The target is an ACT domain protein from Blastomonas, possibly one domain of a longer chain: MSCENWRFEVEAMIDPQSLLRVLGYFAQRSVVPDALQMRVGDDKMTISLTVSDLARAHALIVAAKLEQIVLVQSVRLDELEQTERERAAA

The starting binder is a nanobody of 125 residues, numbered sequentially along its chain: QVQLVETGGGLVQAGGSLRLSCAASGRDFIIAVMAWFRQAPGTEREFVALIKRDGRTNYADSVKGRFVISRDNDKNMAYLQMNSLKSEDTAIYYCGARVIRVGRPSAPPGGIDYWGQGTQVTVSS

A model of the two together, with the target as the first chain:
Amino acid sequence: MSCENWRFEVEAMIDPQSLLRVLGYFAQRSVVPDALQMRVGDDKMTISLTVSDLARAHALIVAAKLEQIVLVQSVRLDELEQTERERAAA
Amino acid sequence: QVQLVETGGGLVQAGGSLRLSCAASGRDFIIAVMAWFRQAPGTEREFVALIKRDGRTNYADSVKGRFVISRDNDKNMAYLQMNSLKSEDTAIYYCGARVIRVGRPSAPPGGIDYWGQGTQVTVSS
């Protein structure tokens, strides 16, 4: 399988450790996300990460592992379209 | 798409044991939760046991101490070891799974995404 670019959308409890535990998983795997955004809403935190060059099977495993973090409520995994980046670069 | 197939059902005497298996097949998915539910005639489907990918489990009070759920993540299998069976355990047993898939929400909150067809367990006295 080829490698693709991915977006992980993590919903977590509002807790000082939520972001740290999510990032700790990536650090344990020696993966540096390309981008990170965090928003704190009324009832939850949303942590959005983008990761380049990850095989589909590996991205699914990452999403499953993130969902098992105690403070994490859900994880959504989206594939980023290469066409959008190619059009933006042209 | 994920398909779940239960095996291991049958007829067993009270006090006996039985082991159910659930095999998941498909592509581009990871199973977050495997669960067993059961339904006896004239009743609603009821929760029996679940197991998360990291091995954490939950059991209905009616089966605690008698049933043991386990899973094999590499084979996409789940198992329900049923010991000290009682006539009240007679039911159709269903395997259910919550999955993580690309391009869709990983699962509805607290929900089961896919169900098997069920396997009959009959406990005779």

The site combines a helical stretch of the target, from Arg56 to Gln68, with strand residues Trp6 and Gln73 through Glu79. All structures and binding effects here are predictions, not laboratory measurements. Each round tests one substitution against the parent sequence, the best design so far.

## Round 1: Ser106→Thr

Binder Ser106, in the CDR3 loop, has no known contacts because the starting design cannot be placed reliably on the target. With threonine here, the binder is predicted to bind about as strongly. The added methyl group leaves the placement uncertain, and the parent stays.

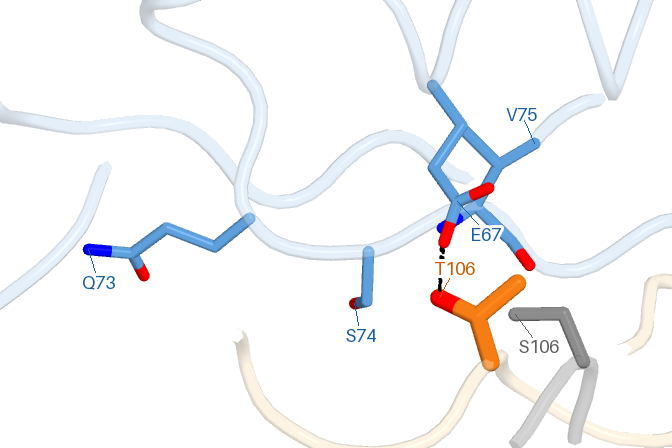
Ser106→Thr near target Glu67, Gln73, Ser74 and Val75, with the old side chain gray, the new one orange and target residues blue. Dashes in these pictures mark polar contacts in a single prediction; some don't hold up in repeat predictions, and the text doesn't count them.

## Round 2: Ile30→Asn

The binder's Ile30, in CDR1, likewise has no established partners. Predicted affinity decreases when it becomes asparagine. The complex remains unresolved, though a polar amide may remove useful hydrophobic surface.

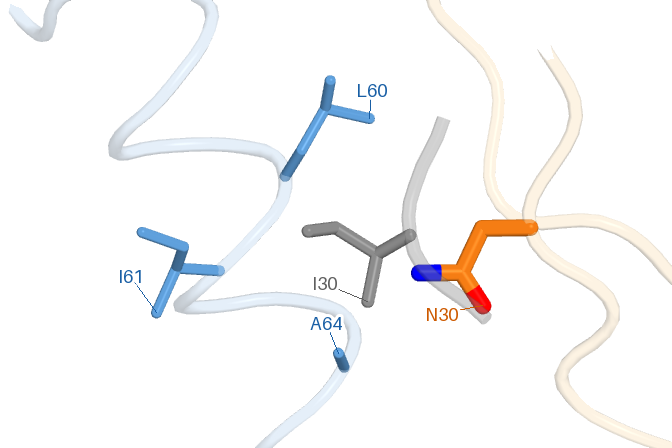
Ile30→Asn with target Leu60, Ile61 and Ala64.

## Round 3: Val102→Asn

When it comes to making CDR3's Val102 an asparagine, modelled binding gets worse. Neither version docks convincingly, so a preference for a nonpolar side chain is only a guess.

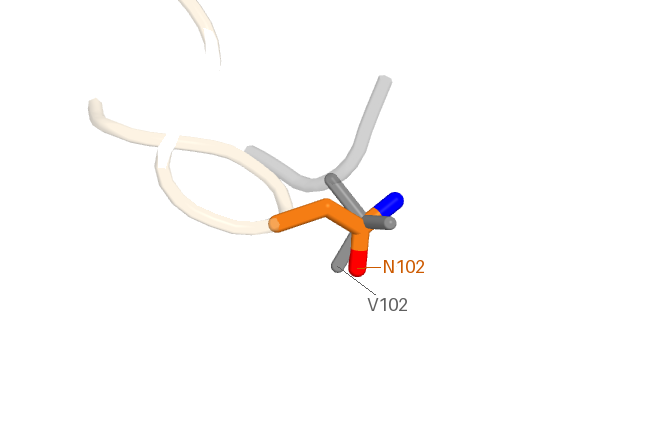
Val102→Asn, with the old binder laid onto the new pose and no target residue close enough to draw.

## Round 4: Gly103→Ile

Next door, binder Gly103 gains a branched side chain, and predicted binding suffers. There are still no dependable contacts to read. Isoleucine may crowd the loop or forbid a backbone shape that glycine allows.

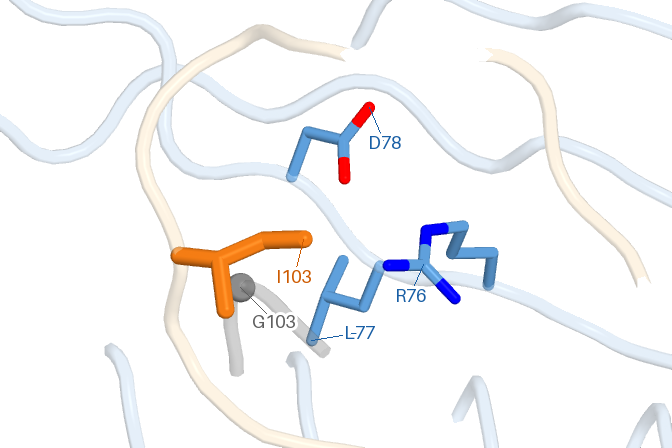
Gly103→Ile with target Arg76, Leu77 and Asp78.

## Round 5: Ala32→Pro

CDR1's Ala32 has no defined contacts either. Swapped into the parent sequence, proline boosts predicted binding, and the binder now settles into a recognizable position. Pro32 only grazes target Ala64, Glu67 and Gln68, so the benefit may come from its ring stiffening the loop. This design becomes the parent.

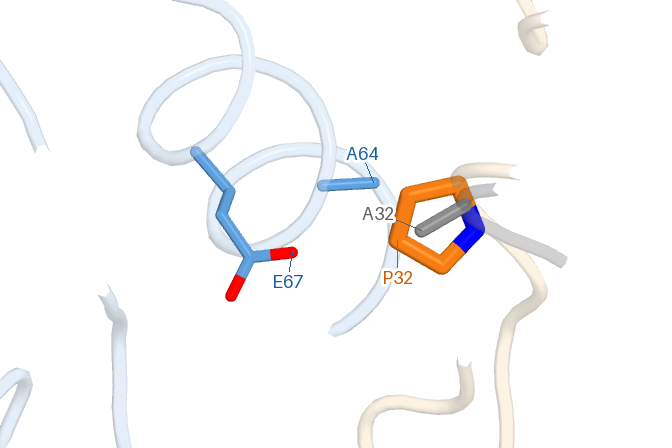
Ala32→Pro with target Ala64 and Glu67.

## Round 6: Arg101→Leu

Arg101 in CDR3 brushes target Leu77. With leucine instead, the binder is expected to bind less strongly. The faint touch remains, but binder Ile100 stops packing against target Glu67, hinting that the substitution disturbs the loop around it.

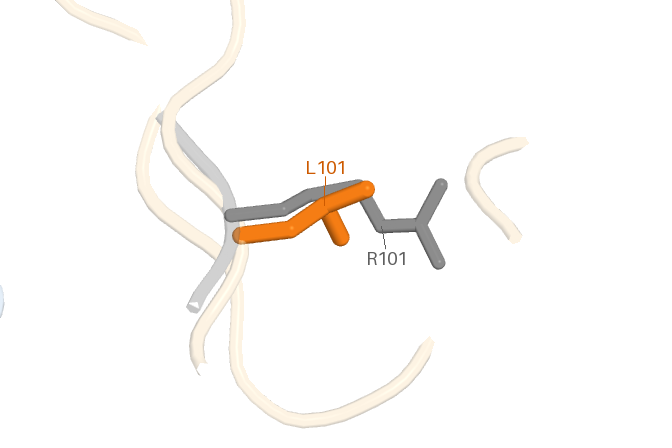
Arg101→Leu, with no target residue close enough to draw.

## Round 7: Arg98→Thr

CDR3's Arg98 lies against target Glu67 and forms a salt bridge with it. Predicted affinity drops sharply with threonine, and the binder no longer docks reliably. A short, neutral side chain probably lacks both the reach and the charge to hold the glutamate.

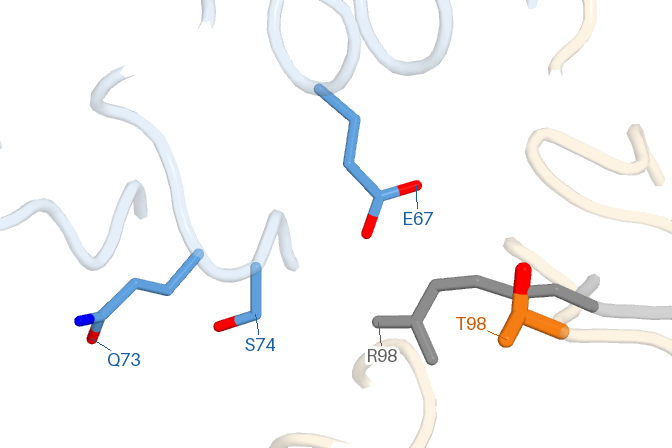
Arg98→Thr with target Glu67, Gln73 and Ser74.

## Round 8: Asp54→Leu

Asp54 in CDR2 lightly touches target Gln68. With leucine in its place, modelled binding gets worse. Leu54 keeps no consistent contact, so it may give up a small polar interaction without gaining any packing.

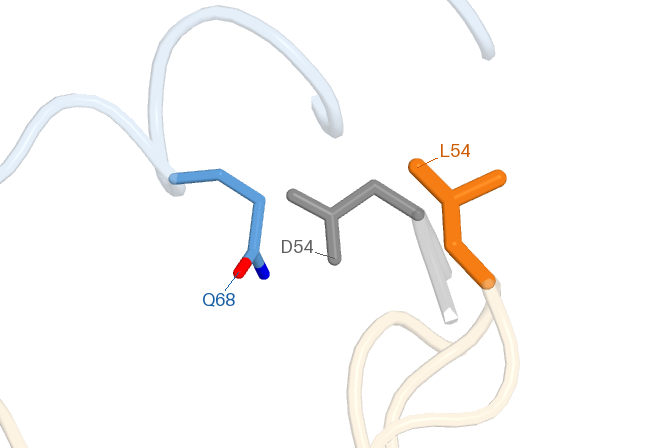
Asp54→Leu with target Gln68.

## Round 9: Val102→Thr

In the current parent, binder Val102 rests against target Trp6. Predicted binding suffers badly with threonine, and the placement becomes uncertain. The two side chains are nearly the same shape, so the likely problem is a hydroxyl where the aromatic ring favors a methyl. That also fits the earlier asparagine result.

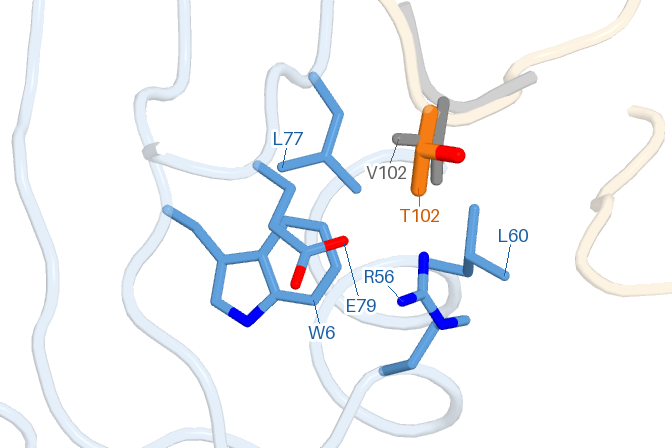
Val102→Thr with target Trp6, Arg56, Leu60, Leu77 and Glu79.

## Round 10: Ser106→Pro

Binder Ser106 now skims target Glu67 and Val75. Swapping in proline strengthens predicted binding. Pro106 packs against target Ser74, and its ring may also steady CDR3 beside the strand in a way serine and threonine cannot. It joins Pro32 in the parent sequence.

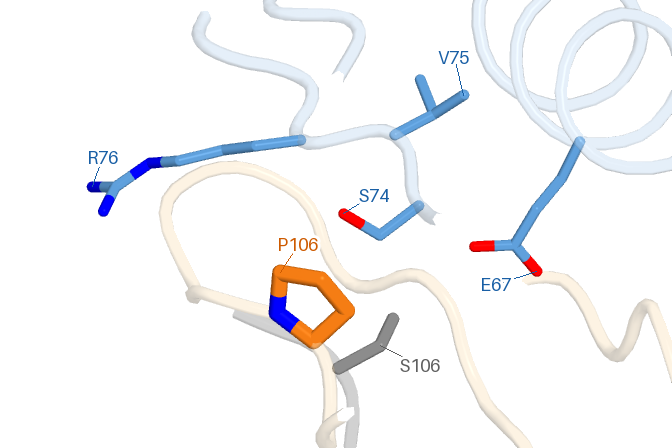
Ser106→Pro with target Glu67, Ser74, Val75 and Arg76.

## Round 11: Arg101→Phe

Binder Arg101 still makes only glancing contact with target Leu77. With phenylalanine there, the binder is predicted to bind far less strongly. The light touch persists, and binder Pro32 even gains packing on target Ala64, so the contacts do not explain the drop. Since leucine also lost ground, arginine's charge or polarity may matter.

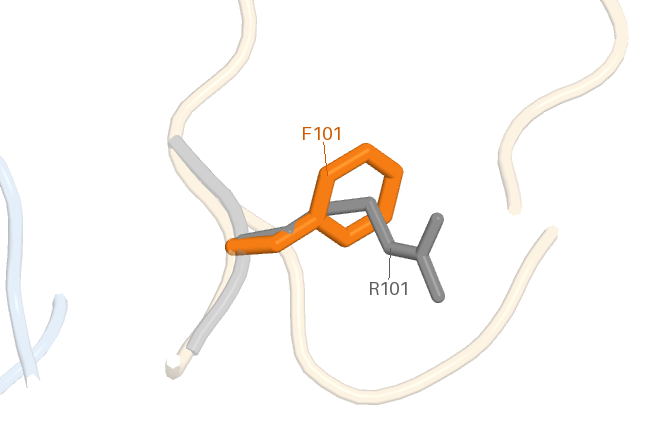
Arg101→Phe, with no target residue close enough to draw.

## Round 12: Arg98→His

Histidine replaces binder Arg98, the salt-bridge partner of target Glu67. Computed affinity falls steeply, and no dependable complex emerges. Histidine is shorter and mostly uncharged at neutral pH, so it probably shares threonine's shortcomings.

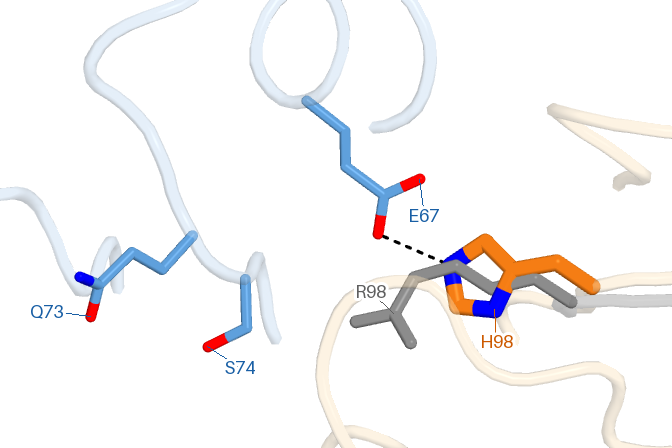
Arg98→His with target Glu67, Gln73 and Ser74.

## Round 13: Arg53→Tyr

CDR2's Arg53 sits loosely over target Ile61, Ala64 and Gln68. With tyrosine, modelled binding gets better. Tyr53 packs against target Ile61, Ala64 and Lys65 and makes a backbone hydrogen bond with Gln68. Binder Pro32 gains packing on target Ala64 and Glu67, while binder Ile100 loses its packing on Glu67.

A broad ring probably covers this largely nonpolar patch better than arginine, whose charge may also be unwelcome beside the lysine. Tyr53 is carried forward with both prolines.

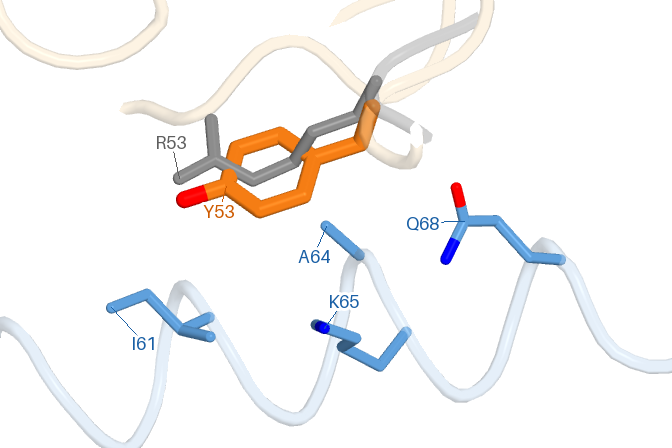
Arg53→Tyr with target Ile61, Ala64, Lys65 and Gln68.

## Round 14: Pro105→Phe

Pro105 in CDR3 just reaches target Arg76. Predicted binding suffers when it becomes phenylalanine, even though the new ring packs against that arginine. Losing proline's restraint on the loop may cost more than the contact brings.

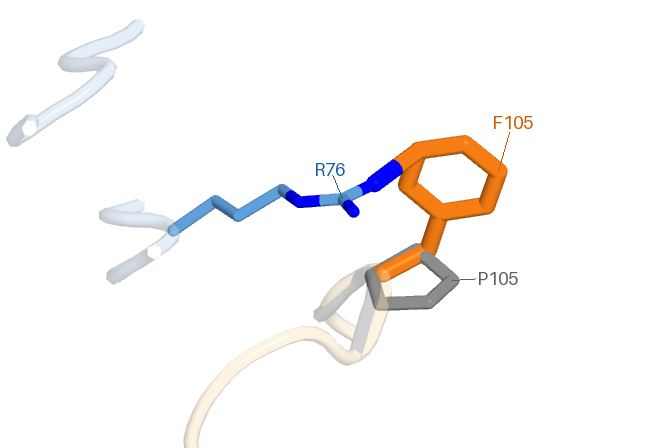
Pro105→Phe with target Arg76.

## Round 15: Phe29→Pro

CDR1's Phe29 grazes target Leu60. Swapped into the parent sequence, proline severely impairs predicted binding. Pro29 has no lasting contact, and the interface shifts. Binder Asp28 and Ile100 gain packing on target Leu60, and Ile100 also on Ala64. Meanwhile, binder Ile30 and Tyr53 lose their packing on target Ala64, as does Pro32 on Glu67. Phe29 probably supports the loop shape that positions these residues.

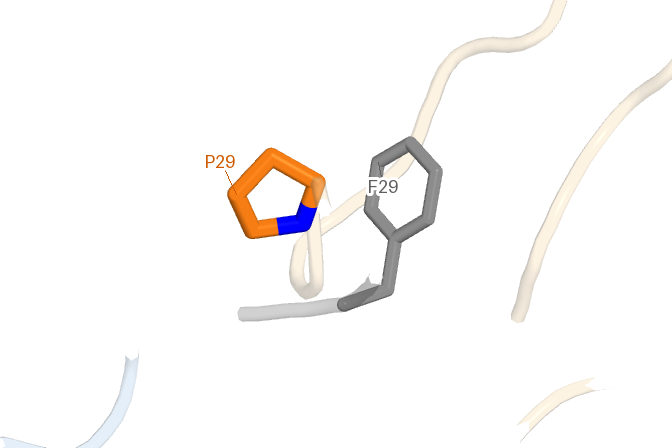
Phe29→Pro, with the old binder laid onto the new pose and no target residue close enough to draw.

## Round 16: Asp28→Pro

Asp28 in CDR1 packs against the target's Arg56 and forms a salt bridge with it. With proline here, the binder is expected to bind much more weakly, and its placement becomes unreliable. Proline removes the charge and constrains the backbone, and either could be responsible.

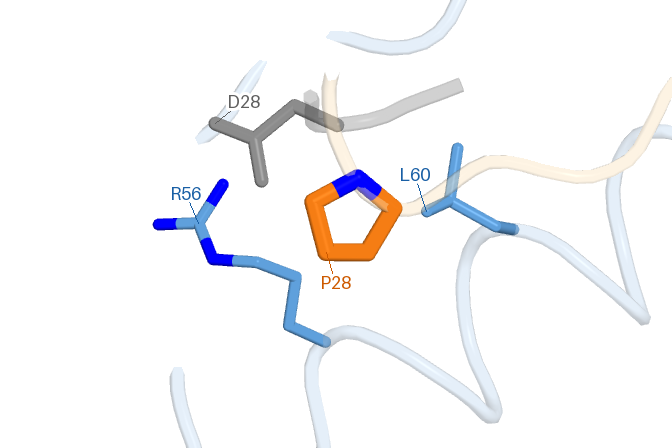
Asp28→Pro with target Arg56 and Leu60, the variant laid onto the earlier design's pose.

## Round 17: Arg98→Lys

Lysine now replaces binder Arg98 opposite target Glu67, and predicted affinity decreases. Lys98 preserves the packing and salt bridge, but binder Tyr53 loses its backbone hydrogen bond with target Gln68. Keeping the charge probably explains why the loss is smaller than with threonine or histidine, while arginine's flat, forked tip may hold the geometry better.

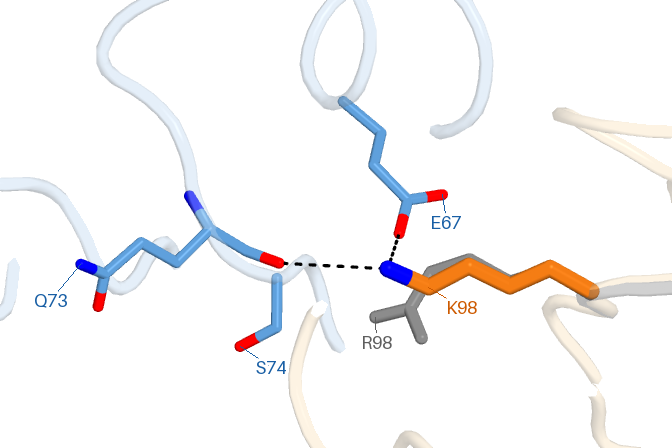
Arg98→Lys with target Glu67, Gln73 and Ser74.

## Round 18: Tyr53→His

Binder Tyr53 covers target Ile61, Ala64 and Lys65 and has its backbone hydrogen bond with Gln68. With histidine, modelled binding gets worse. Only the Ala64 packing survives, suggesting that the smaller, more polar ring cannot span the patch.

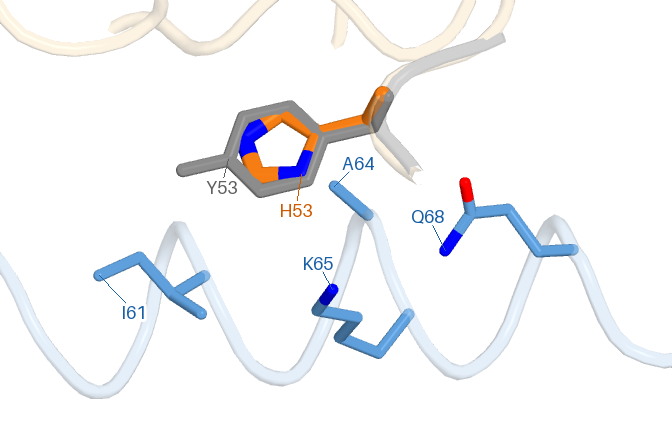
Tyr53→His with target Ile61, Ala64, Lys65 and Gln68.

## Round 19: Asp54→Ile

Binder Asp54 now packs against target Gln68 and shares a backbone hydrogen bond with it. With isoleucine, predicted binding is essentially unaffected. Ile54 keeps the packing but not the bond, and binder Tyr53 and Arg56 also lose their hydrogen bonds with that glutamine. The contacts do not explain this tolerance, and leucine's poorer showing came in a different parent. Asp54 stays.

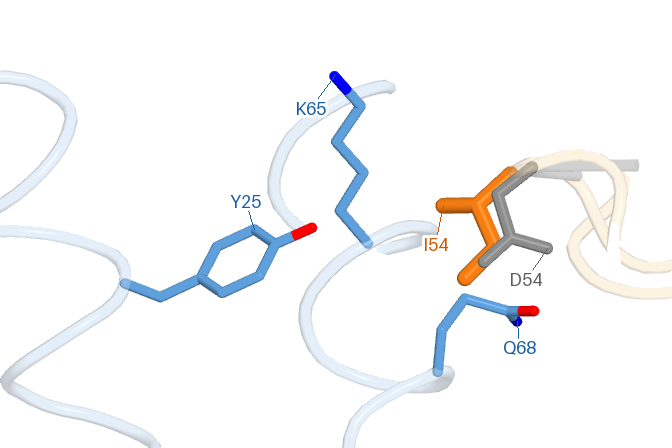
Asp54→Ile with target Tyr25, Lys65 and Gln68.

## The resulting design

The best design carries Ala32→Pro + Arg53→Tyr + Ser106→Pro, with a confidently modelled interface and predicted binding far stronger than at the start: QVQLVETGGGLVQAGGSLRLSCAASGRDFIIPVMAWFRQAPGTEREFVALIKYDGRTNYADSVKGRFVISRDNDKNMAYLQMNSLKSEDTAIYYCGARVIRVGRPPAPPGGIDYWGQGTQVTVSS

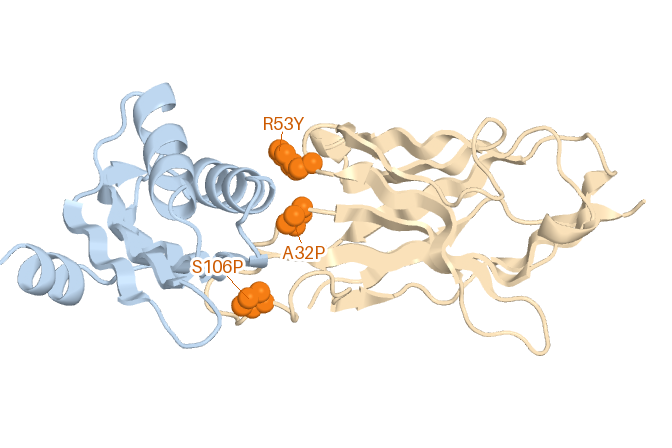
The whole final complex, with the target pale blue, the binder pale orange and side chains that differ from the start as orange spheres.

## What this target wants

The predictions favor nonpolar cover for the target's helix, flanked by salt bridges. Binder Ile30, Pro32 and Tyr53 converge on target Ala64, with position 53 best served by tyrosine's large ring, and binder Ile100 packs on target Ala63. Binder Asp28 supplies a negative charge for target Arg56, and position 98 needs a long, positive side chain, preferably arginine, for target Glu67. Binder Tyr53, Asp54 and Arg56 hydrogen-bond with target Gln68, though position 54 tolerates isoleucine.

Along the strands, the models favor hydrophobic Val102 against target Trp6 and Leu60, and a glycine at 103, whose backbone bonds with target Arg76 and Leu77. Binder Pro106 and Pro109 rest on target Ser74 and Gln73.

The predictions argue against polar replacements at binder positions 30 and 102, bulk at 103 and 105, hydrophobic residues at 101, and proline at 28 or 29. Proline helps only in particular places, and residues that hardly touch the target, such as Phe29 and Arg101, can still be worth keeping.